Side-chain replacements in a minibinder directed at an aspartate aminotransferase family protein

The starting design is a helical minibinder of 91 residues, set against an aspartate aminotransferase family protein from an Acidimicrobiaceae bacterium. All structures and outcomes described here are computed rather than measured, and real binding may differ.

Target sequence: MATAVAVANMTAMRDEGVMQHVLDTEGYFTDQLRAMGEAHACVREVRGTGFFYAVDLCADSGSDRDLSTTQEAGLRGGTLGGMVREERMTVRPDDRGYTGLTISPPLVADRTVIDDLVARVDRVADRIDAWLAGND

Starting design: SYEEALLAFLLGWSIFQLFFMFLLTHAKDDDQYDRIDEVYDRFYEQAERIFEEFERFLEDGESFEELEEALERFAQEAFEEADELYEELFA

Structure prediction before any mutation:
């Protein structure tokens, strides 16, 4: 099943319509994710292009204030992971050196799927903002 | 060609992600969720490395053969394990 799907996918990529859809959807996702980031104080920056993005967190983007050691320990210690888990999405908390989220969108999907993904990330960002306000 | 390999990778990776979004959405308990998440995390790290190799090829002119081998291994392993996980959880 999975191997046959992979072969069919490779064949389908020779279709110019599929290529254009991927490029259009990449642009759409980038715009939507960056707009989400601009709407939240906890988002310092949305980085990346194409297929791998990061949402870098901070205590307050307006004043460019870093997370405190206590805030970072709380988020990395399970709080951020729990928020992501509740949304049941493929977005991952990044704990390899910077506190944030890593996202790779399924660019063959239609915009309904992309919108749903961004909406889930938006809800996580809402919860991070609220959590930071209570853990100042 | 490089372009064909990159598009094959990105398409396959997108399908993998759609499948895992489905699995995570339908996980019935914490154990199923953890099992799905563990498999996804492992392949996410591999996918990041492959994408980095595509970027390095453009900059440094690394061997395309090594990239093709990595891509073939990734595709075979990722979809085989995804299929096995589906059978484990839903068959």
């Amino acid at each position: 099943m999975a191997t046959a799907v992979a072969v069919a996918n490779m064949t389908a990529m020779r279709d110019e319509g599929v290529m254009q859809h991927v490029l259009d959807t990449e642009g759409y996702f980038t715009d939507q994710l960056r707009a989400m980031g601009e709407a939240h104080a906890c988002v310092r920056e949305v980085r990346g292009t194409g297929f791998f993005y990061a949402v870098d967190l901070c205590a307050d983007s307006g004043s460019d204030r870093d997370l405190s050691t206590t805030q970072e320990a709380g988020l990395r210690g399970g709080t951020l992971g729990g928020m992501v888990r509740e949304e049941r999405m493929t977005v991952r908390p990044d704990d390899r050196g910077y506190t944030g989220l890593t996202i790779s969108p399924p660019l063959v999907a239609d915009r309904t799927v992309i919108d749903d993904l961004v909406a889930r990330v938006d809800r996580v960002a809402d919860r991070i903002d609220a959590w930071l306000a209570g853990n100042d | 060609s490089y372009e064909e390999a990159l598009l094959a990778f990105l398409l396959g990776w997108s399908i993998f992600q759609l499948f895992f979004m489905f699995l995570l959405t339908h996980a019935k308990d914490d154990d199923q969720y953890d099992r799905i998440d563990e498999v996804y995390d492992r392949f996410y790290e591999q996918a990041e490395r492959i994408f980095e190799e595509f970027e390095r090829f453009l900059e440094d002119g690394e061997s395309f053969e090594e990239l093709e081998e990595a891509l073939e291994r990734f595709a075979q392993e990722a979809f085989e394990e995804a299929d096995e996980l589906y059978e484990e959880l839903f068959a």

The binder's first helix lies along the target's Met19, Phe51 and the loop from Ser104 to Val108. Its second helix covers the target's Phe52 and offers acidic side chains to the target's Arg85, Arg92 and Arg96. Each mutant is compared with the parent sequence, meaning the best design up to that point.

1. Leu10Val with Leu18Ile makes no appreciable difference to predicted complex formation. The binder's Val10 keeps the contact with target Phe51 and adds target Val22, while Ile18 rests on target Pro106 as the leucine does. These conservative exchanges preserve the hydrophobic surface, and the parent sequence stands.

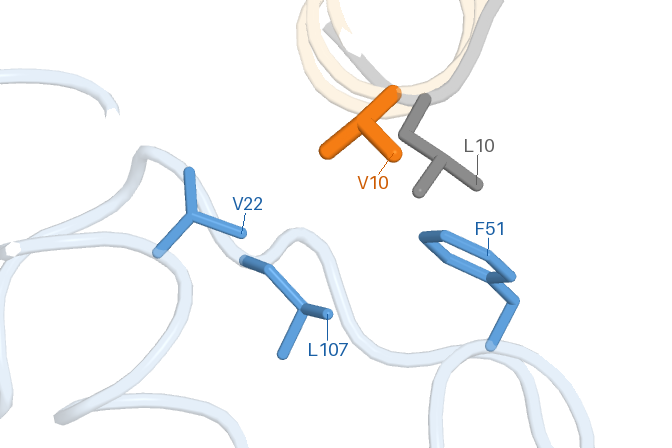
Leu10Val beside target Val22, Phe51 and Leu107, with the old side chain gray, the new one orange and target residues blue. Here and below, any dashes link polar atoms that lie close in one sampled model; some don't hold up in repeat predictions, and the text doesn't count them.

2. The predicted affinity of the Ala8Tyr, Leu11Gly, Met21Arg, Asp41Trp mutant comes out about even with the parent's. Binder position 8 still meets target Met10, but Gly11 trades hydrophobic contacts for a backbone hydrogen bond to target Asn9. The binder's Arg21 pairs with target Asp116 yet approaches the like-charged Arg120, and its Trp41 exchanges a salt bridge to target Arg92 for broader packing. Gains and losses may cancel, and none is retained.

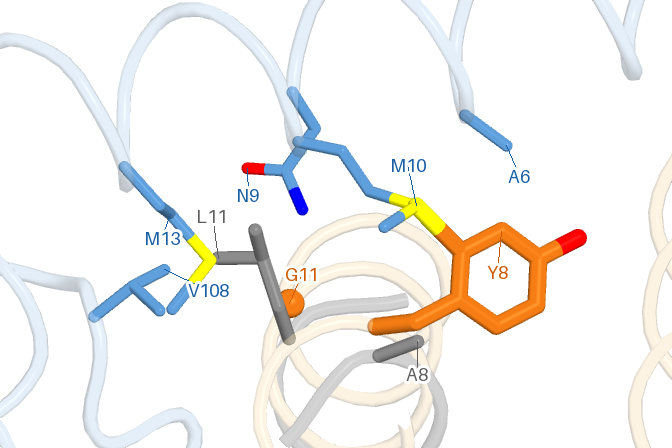
Leu11Gly and Ala8Tyr with target Asn9, Met10, Met13 and Val108.

3. The Ala8Gly, Glu48Val form is modelled to perform on a par with the parent. The binder's Gly8 leaves target Met10, and Val48 stays against target Phe52 without the salt bridge to target Arg96. That ion pair therefore seems dispensable, though the mutant is not adopted.

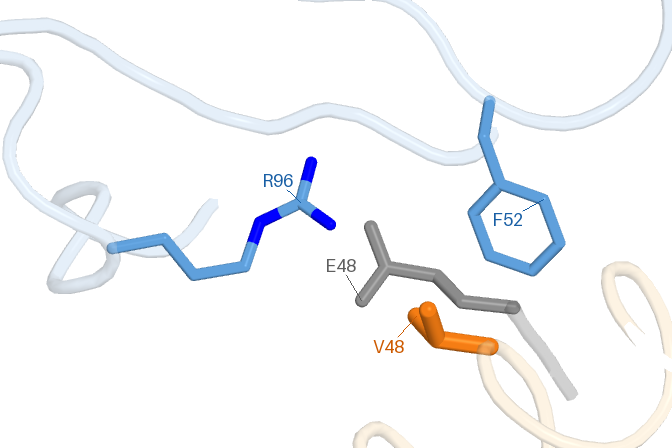
Glu48Val with target Phe52 and Arg96.

4. Carrying Leu24Pro and Tyr33Trp, the binder is essentially unchanged in predicted binding. Its Trp33 lies against target Arg85 and Arg88, as the tyrosine does. Its Pro24 touches target Arg88 but loses the backbone hydrogen bond there, along with the contacts to target Met89 and Thr90. New packing elsewhere along the first helix may compensate. The parent is kept.

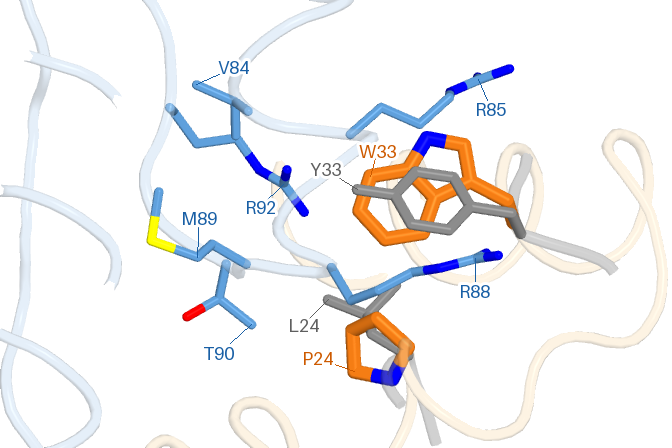
Tyr33Trp and Leu24Pro with target Arg85, Arg88, Met89 and Thr90.

5. Ile15Val with Asp34Asn keeps expected affinity near the parent's baseline, and neither is carried forward. Binder position 15 has only a marginal contact to lose. At binder position 34, the salt bridge to target Arg85 becomes a hydrogen bond, suggesting that a neutral polar group can serve.

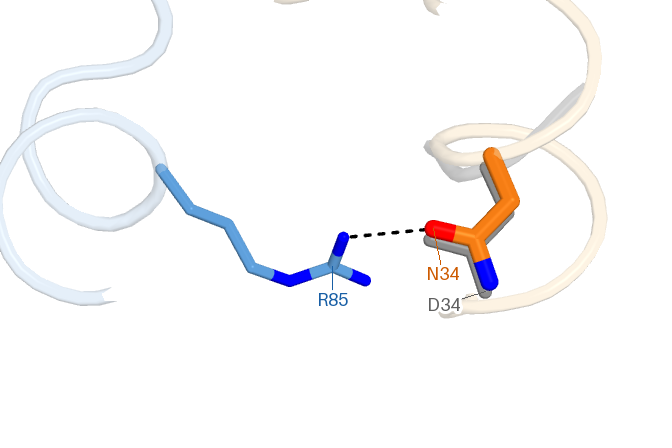
Asp34Asn with target Arg85.

6. Predicted affinity after Leu18Arg, Phe20His, Glu48Asp and Phe51His stands far below that of the parent. The mutant cannot be placed reliably on the target, so its contacts are unknown. In the parent, the binder's Leu18 covers target Pro106 and its Phe51 meets target Phe52. Adding charge or polarity at such hydrophobic sites is a plausible cause, but no single replacement can be blamed. All are discarded.

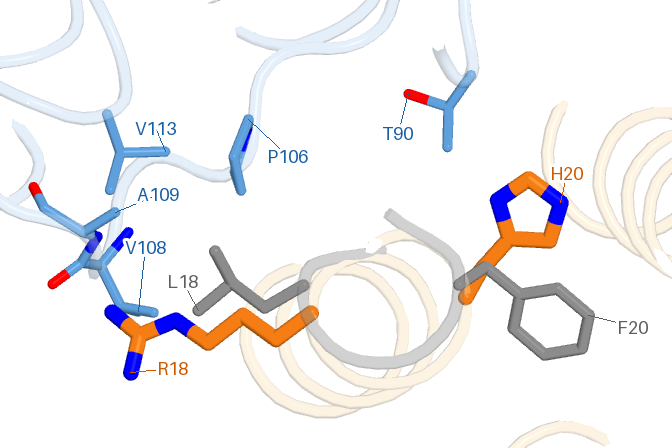
Leu18Arg and Phe20His laid onto the parent's pose, with target Thr90, Pro106, Val108 and Val113.

7. Glu3Leu with Glu48Gln brings a predicted gain in complex formation. The binder's Leu3 grazes target Met19, where the glutamate has no lasting contact. Its Gln48 remains on target Phe52 but gives up the salt bridge to target Arg96, and its Tyr44 gains a hydrogen bond to target Thr102. Removing charge near hydrophobic surface may help, although valine at position 48 brings no gain in mutant 3. The pair enters the parent sequence.

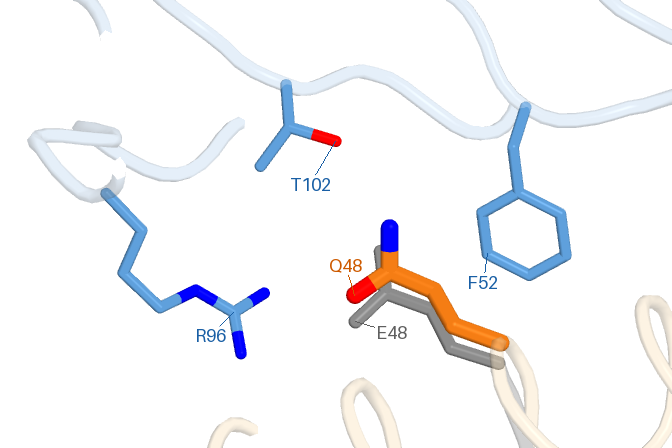
Glu48Gln with target Phe52, Arg96 and Thr102.

8. The Ser14Asp, Ala27Gln mutant comes out behind the parent in modelled affinity and is set aside. Binder position 27 keeps its backbone hydrogen bond to target Arg88, although the binder's Leu24 loses its own. The binder's Asp14 bonds to the backbone of target Val108 as well as Leu107. The extra bond may not repay the cost of stripping water from a carboxylate in this largely nonpolar loop.

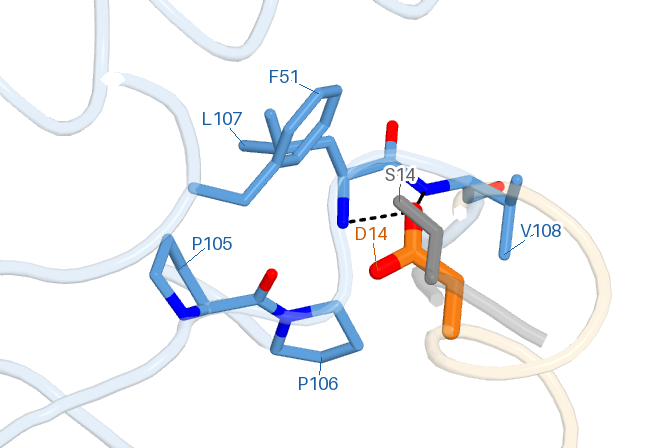
Ser14Asp with target Phe51, Pro106, Leu107 and Val108.

9. The Asp34Ile, Glu55Met form is predicted to perform worse than the parent, which is retained. Binder position 55 loses only a glancing contact with target Thr49. The binder's Ile34, unlike aspartate or asparagine, offers target Arg85 no polar partner. Its Asp30 also switches from target Arg85 to Arg88, and its backbone hydrogen bonds to Arg88 disappear. Disruption of this polar network is the likely explanation.

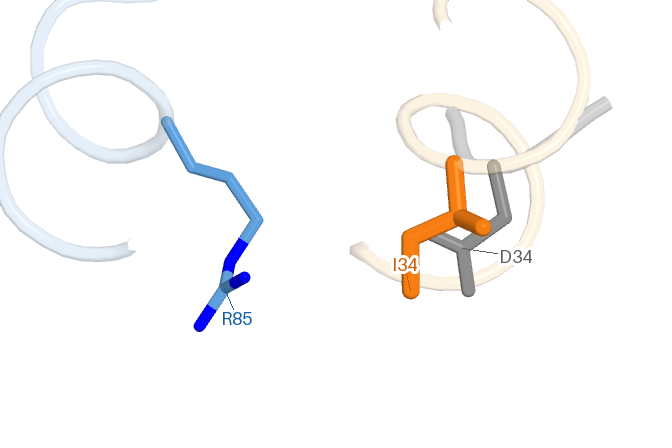
Asp34Ile with target Arg85.

10. With Leu6Val and Tyr44Phe, the binder is improved in predicted binding, and both pass into the parent sequence. Its Val6 comes just within reach of target Phe51. Its Phe44 keeps the ring against target Phe52, Arg92, Thr102 and Ser104 while shedding the tyrosine's hydrogen bonds. The site appears to value the ring above the hydroxyl, though the share of each replacement is unresolved.

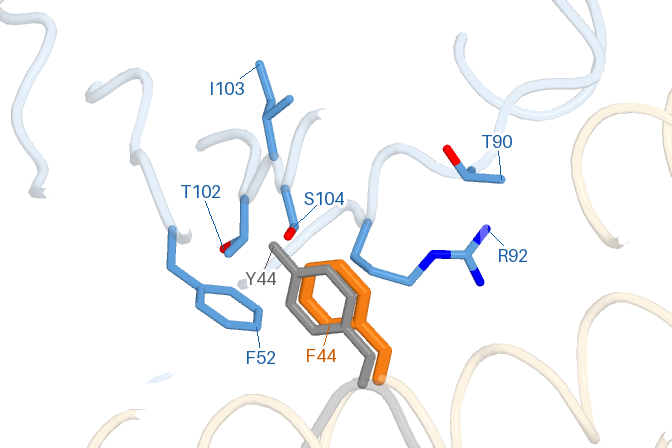
Tyr44Phe with target Phe52, Arg92, Thr102 and Ser104.

11. Met21Gln with Phe79Ala holds computed affinity at about the parent's level, and the parent remains. Binder position 79 is by now out of contact with the target. The binder's Gln21 gives up the methionine's packing on target Pro106 and Val113 for hydrogen bonds to the backbone of target Arg88 and Thr90, apparently an even exchange.

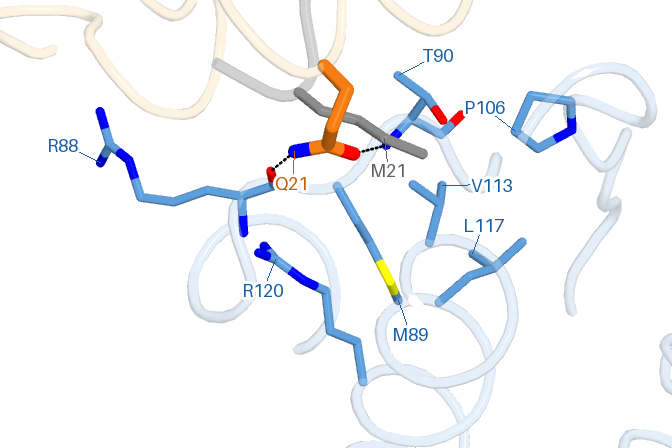
Met21Gln with target Arg88, Thr90, Pro106 and Val113.

12. Expected affinity after Leu11Val and Glu45Asn stands roughly level with the parent's. The binder's Val11 settles against target Asn9 and Val108, which the leucine at most brushes, while its Asn45 replaces a salt bridge to target Arg96 with a hydrogen bond. Again that arginine seems not to need a charged partner. Neither replacement is kept.

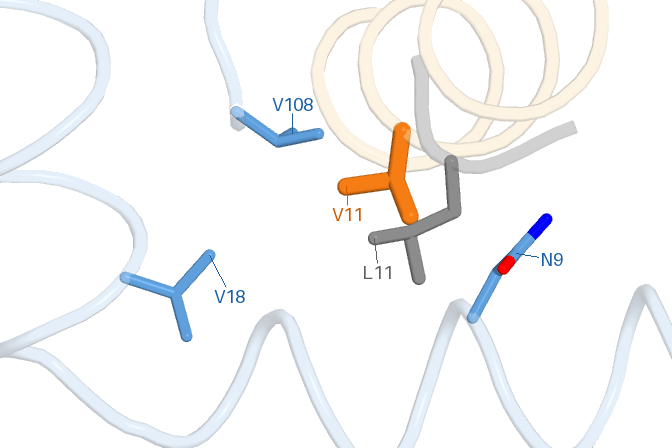
Leu11Val with target Asn9, Val18 and Val108.

13. Leu10Ala, Met21Gln, Arg49Glu and Phe51Ser together yield a predicted gain and become the new parent sequence. The binder's Ala10 keeps target Phe51 but releases Val22, and its Ser51 keeps target Phe52 but releases Phe51. Its Gln21 again bonds to the backbone of target Arg88, while position 49 stays off the interface. Smaller side chains may let the helices seat more closely, since the binder's Ala47 now reaches target Phe52 and its Ser14 bonds to the backbone of target Val108. No replacement is isolated, and Met21Gln brings no gain in mutant 11.

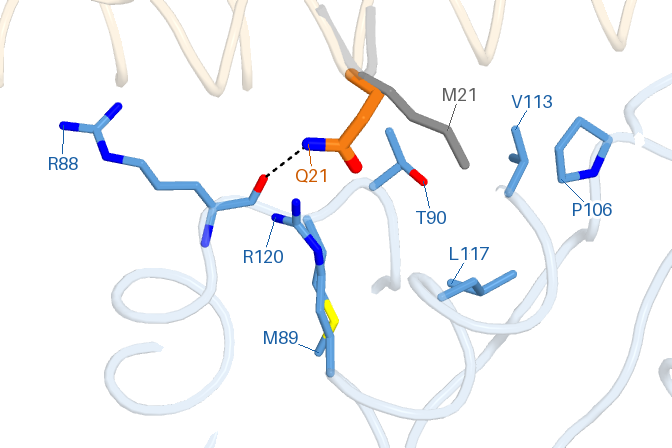
Met21Gln with target Arg88, Met89, Thr90 and Pro106.

14. The Thr25Glu, Tyr40Leu mutant comes out about even with the parent in predicted affinity and is not adopted. The binder's Glu25 gains a salt bridge to target Arg120 but sits near the like-charged Asp116, which may offset it. Its Leu40 covers target Thr90 and Arg92 as the tyrosine does, so a ring seems unnecessary there.

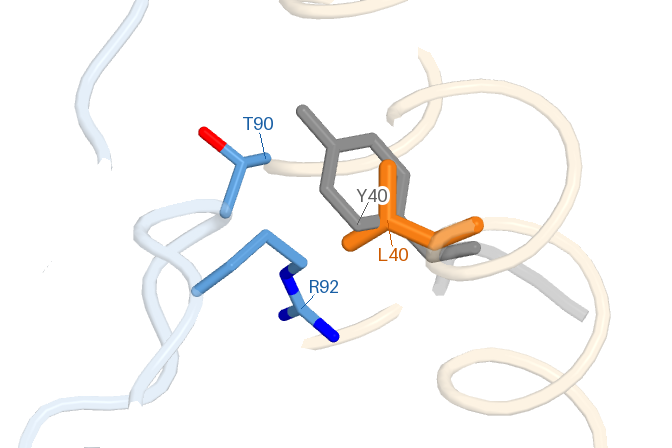
Tyr40Leu with target Thr90 and Arg92.

15. The Leu3Pro, Phe20Trp, Asp30Glu, Glu49Val form is modelled to perform far worse than the parent and is rejected. The binder's Pro3 loses target Met19 and might disturb the start of the helix. Its Trp20 still only skims target Thr90, Val49 remains out of contact, and Glu30 pairs with both target Arg85 and Arg88. These contacts do not explain so large a loss.

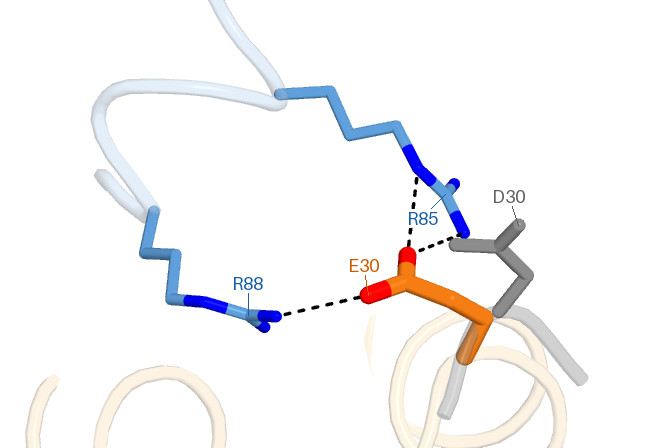
Asp30Glu with target Arg85 and Arg88.

16. Carrying Ser14Arg and Glu49Tyr, the binder is severely impaired in predicted binding, so the parent stands. Binder position 49 again makes no lasting contact. The binder's Arg14 abandons the serine's hydrogen bonds to the backbone of target Leu107 and Val108 for others to Gly50 and Pro105. The pose shifts, and the binder's Leu11, Leu24 and Phe44 all lose contacts. Taken with mutant 8, this suggests a site suited to a small, uncharged residue.

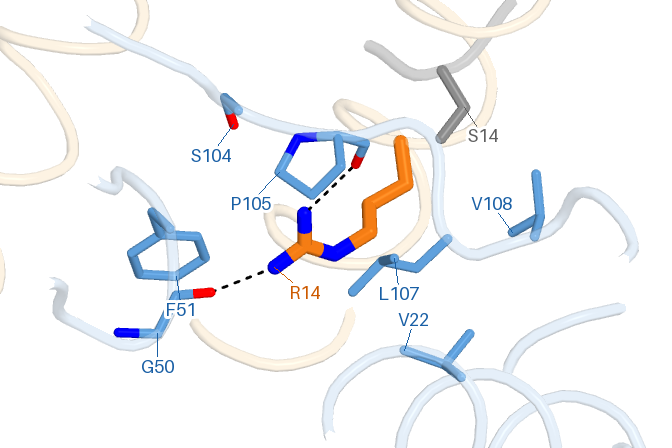
Ser14Arg with target Gly50, Pro105, Leu107 and Val108.

The best design overall is mutant 13, which carries Glu3Leu, Leu6Val, Leu10Ala, Met21Gln, Tyr44Phe, Glu48Gln, Arg49Glu and Phe51Ser. It is predicted to bind far better than the starting design, through a confidently modelled interface.

Final design: SYLEAVLAFALGWSIFQLFFQFLLTHAKDDDQYDRIDEVYDRFFEQAQEISEEFERFLEDGESFEELEEALERFAQEAFEEADELYEELFA

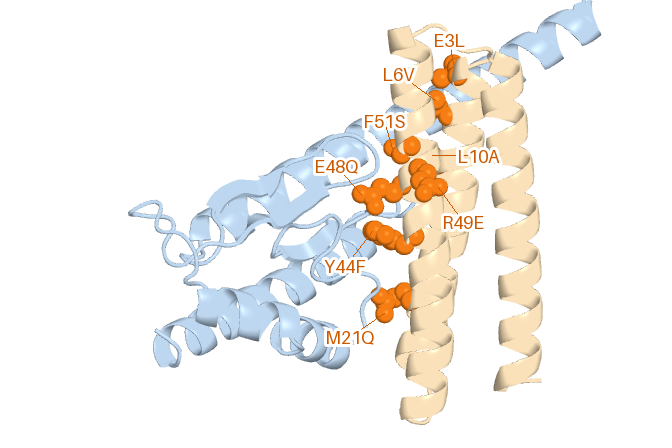
The final complex, with the target pale blue, the binder pale orange and side chains that differ from the start as orange spheres.

The predictions favor a hydrophobic first helix, with binder positions 3 and 7 on target Met19, positions 6, 9 and 10 on target Phe51, and position 18 on target Pro106. The binder's Trp13, Ser14 and Gln17 supply hydrogen bonds to the target's Ser104 to Val108 loop. Around target Phe52, the favored arrangement is phenylalanine at binder position 44, neutral glutamine at 48 and small residues at 47 and 51. Target Arg85 and Arg92 are matched by the binder's aspartates at 30, 34, 37 and 41, while its Gln21 and Leu24 hydrogen-bond to target Arg88.

Since the replacements all come in groups, the cautions are inferences. The predictions argue against charge or bulk at binder position 14, a nonpolar residue at 34 and, less certainly, charge at 18 or proline at 3. Added salt bridges and hydrogen bonds do not reliably raise predicted affinity, and close fit appears to matter more.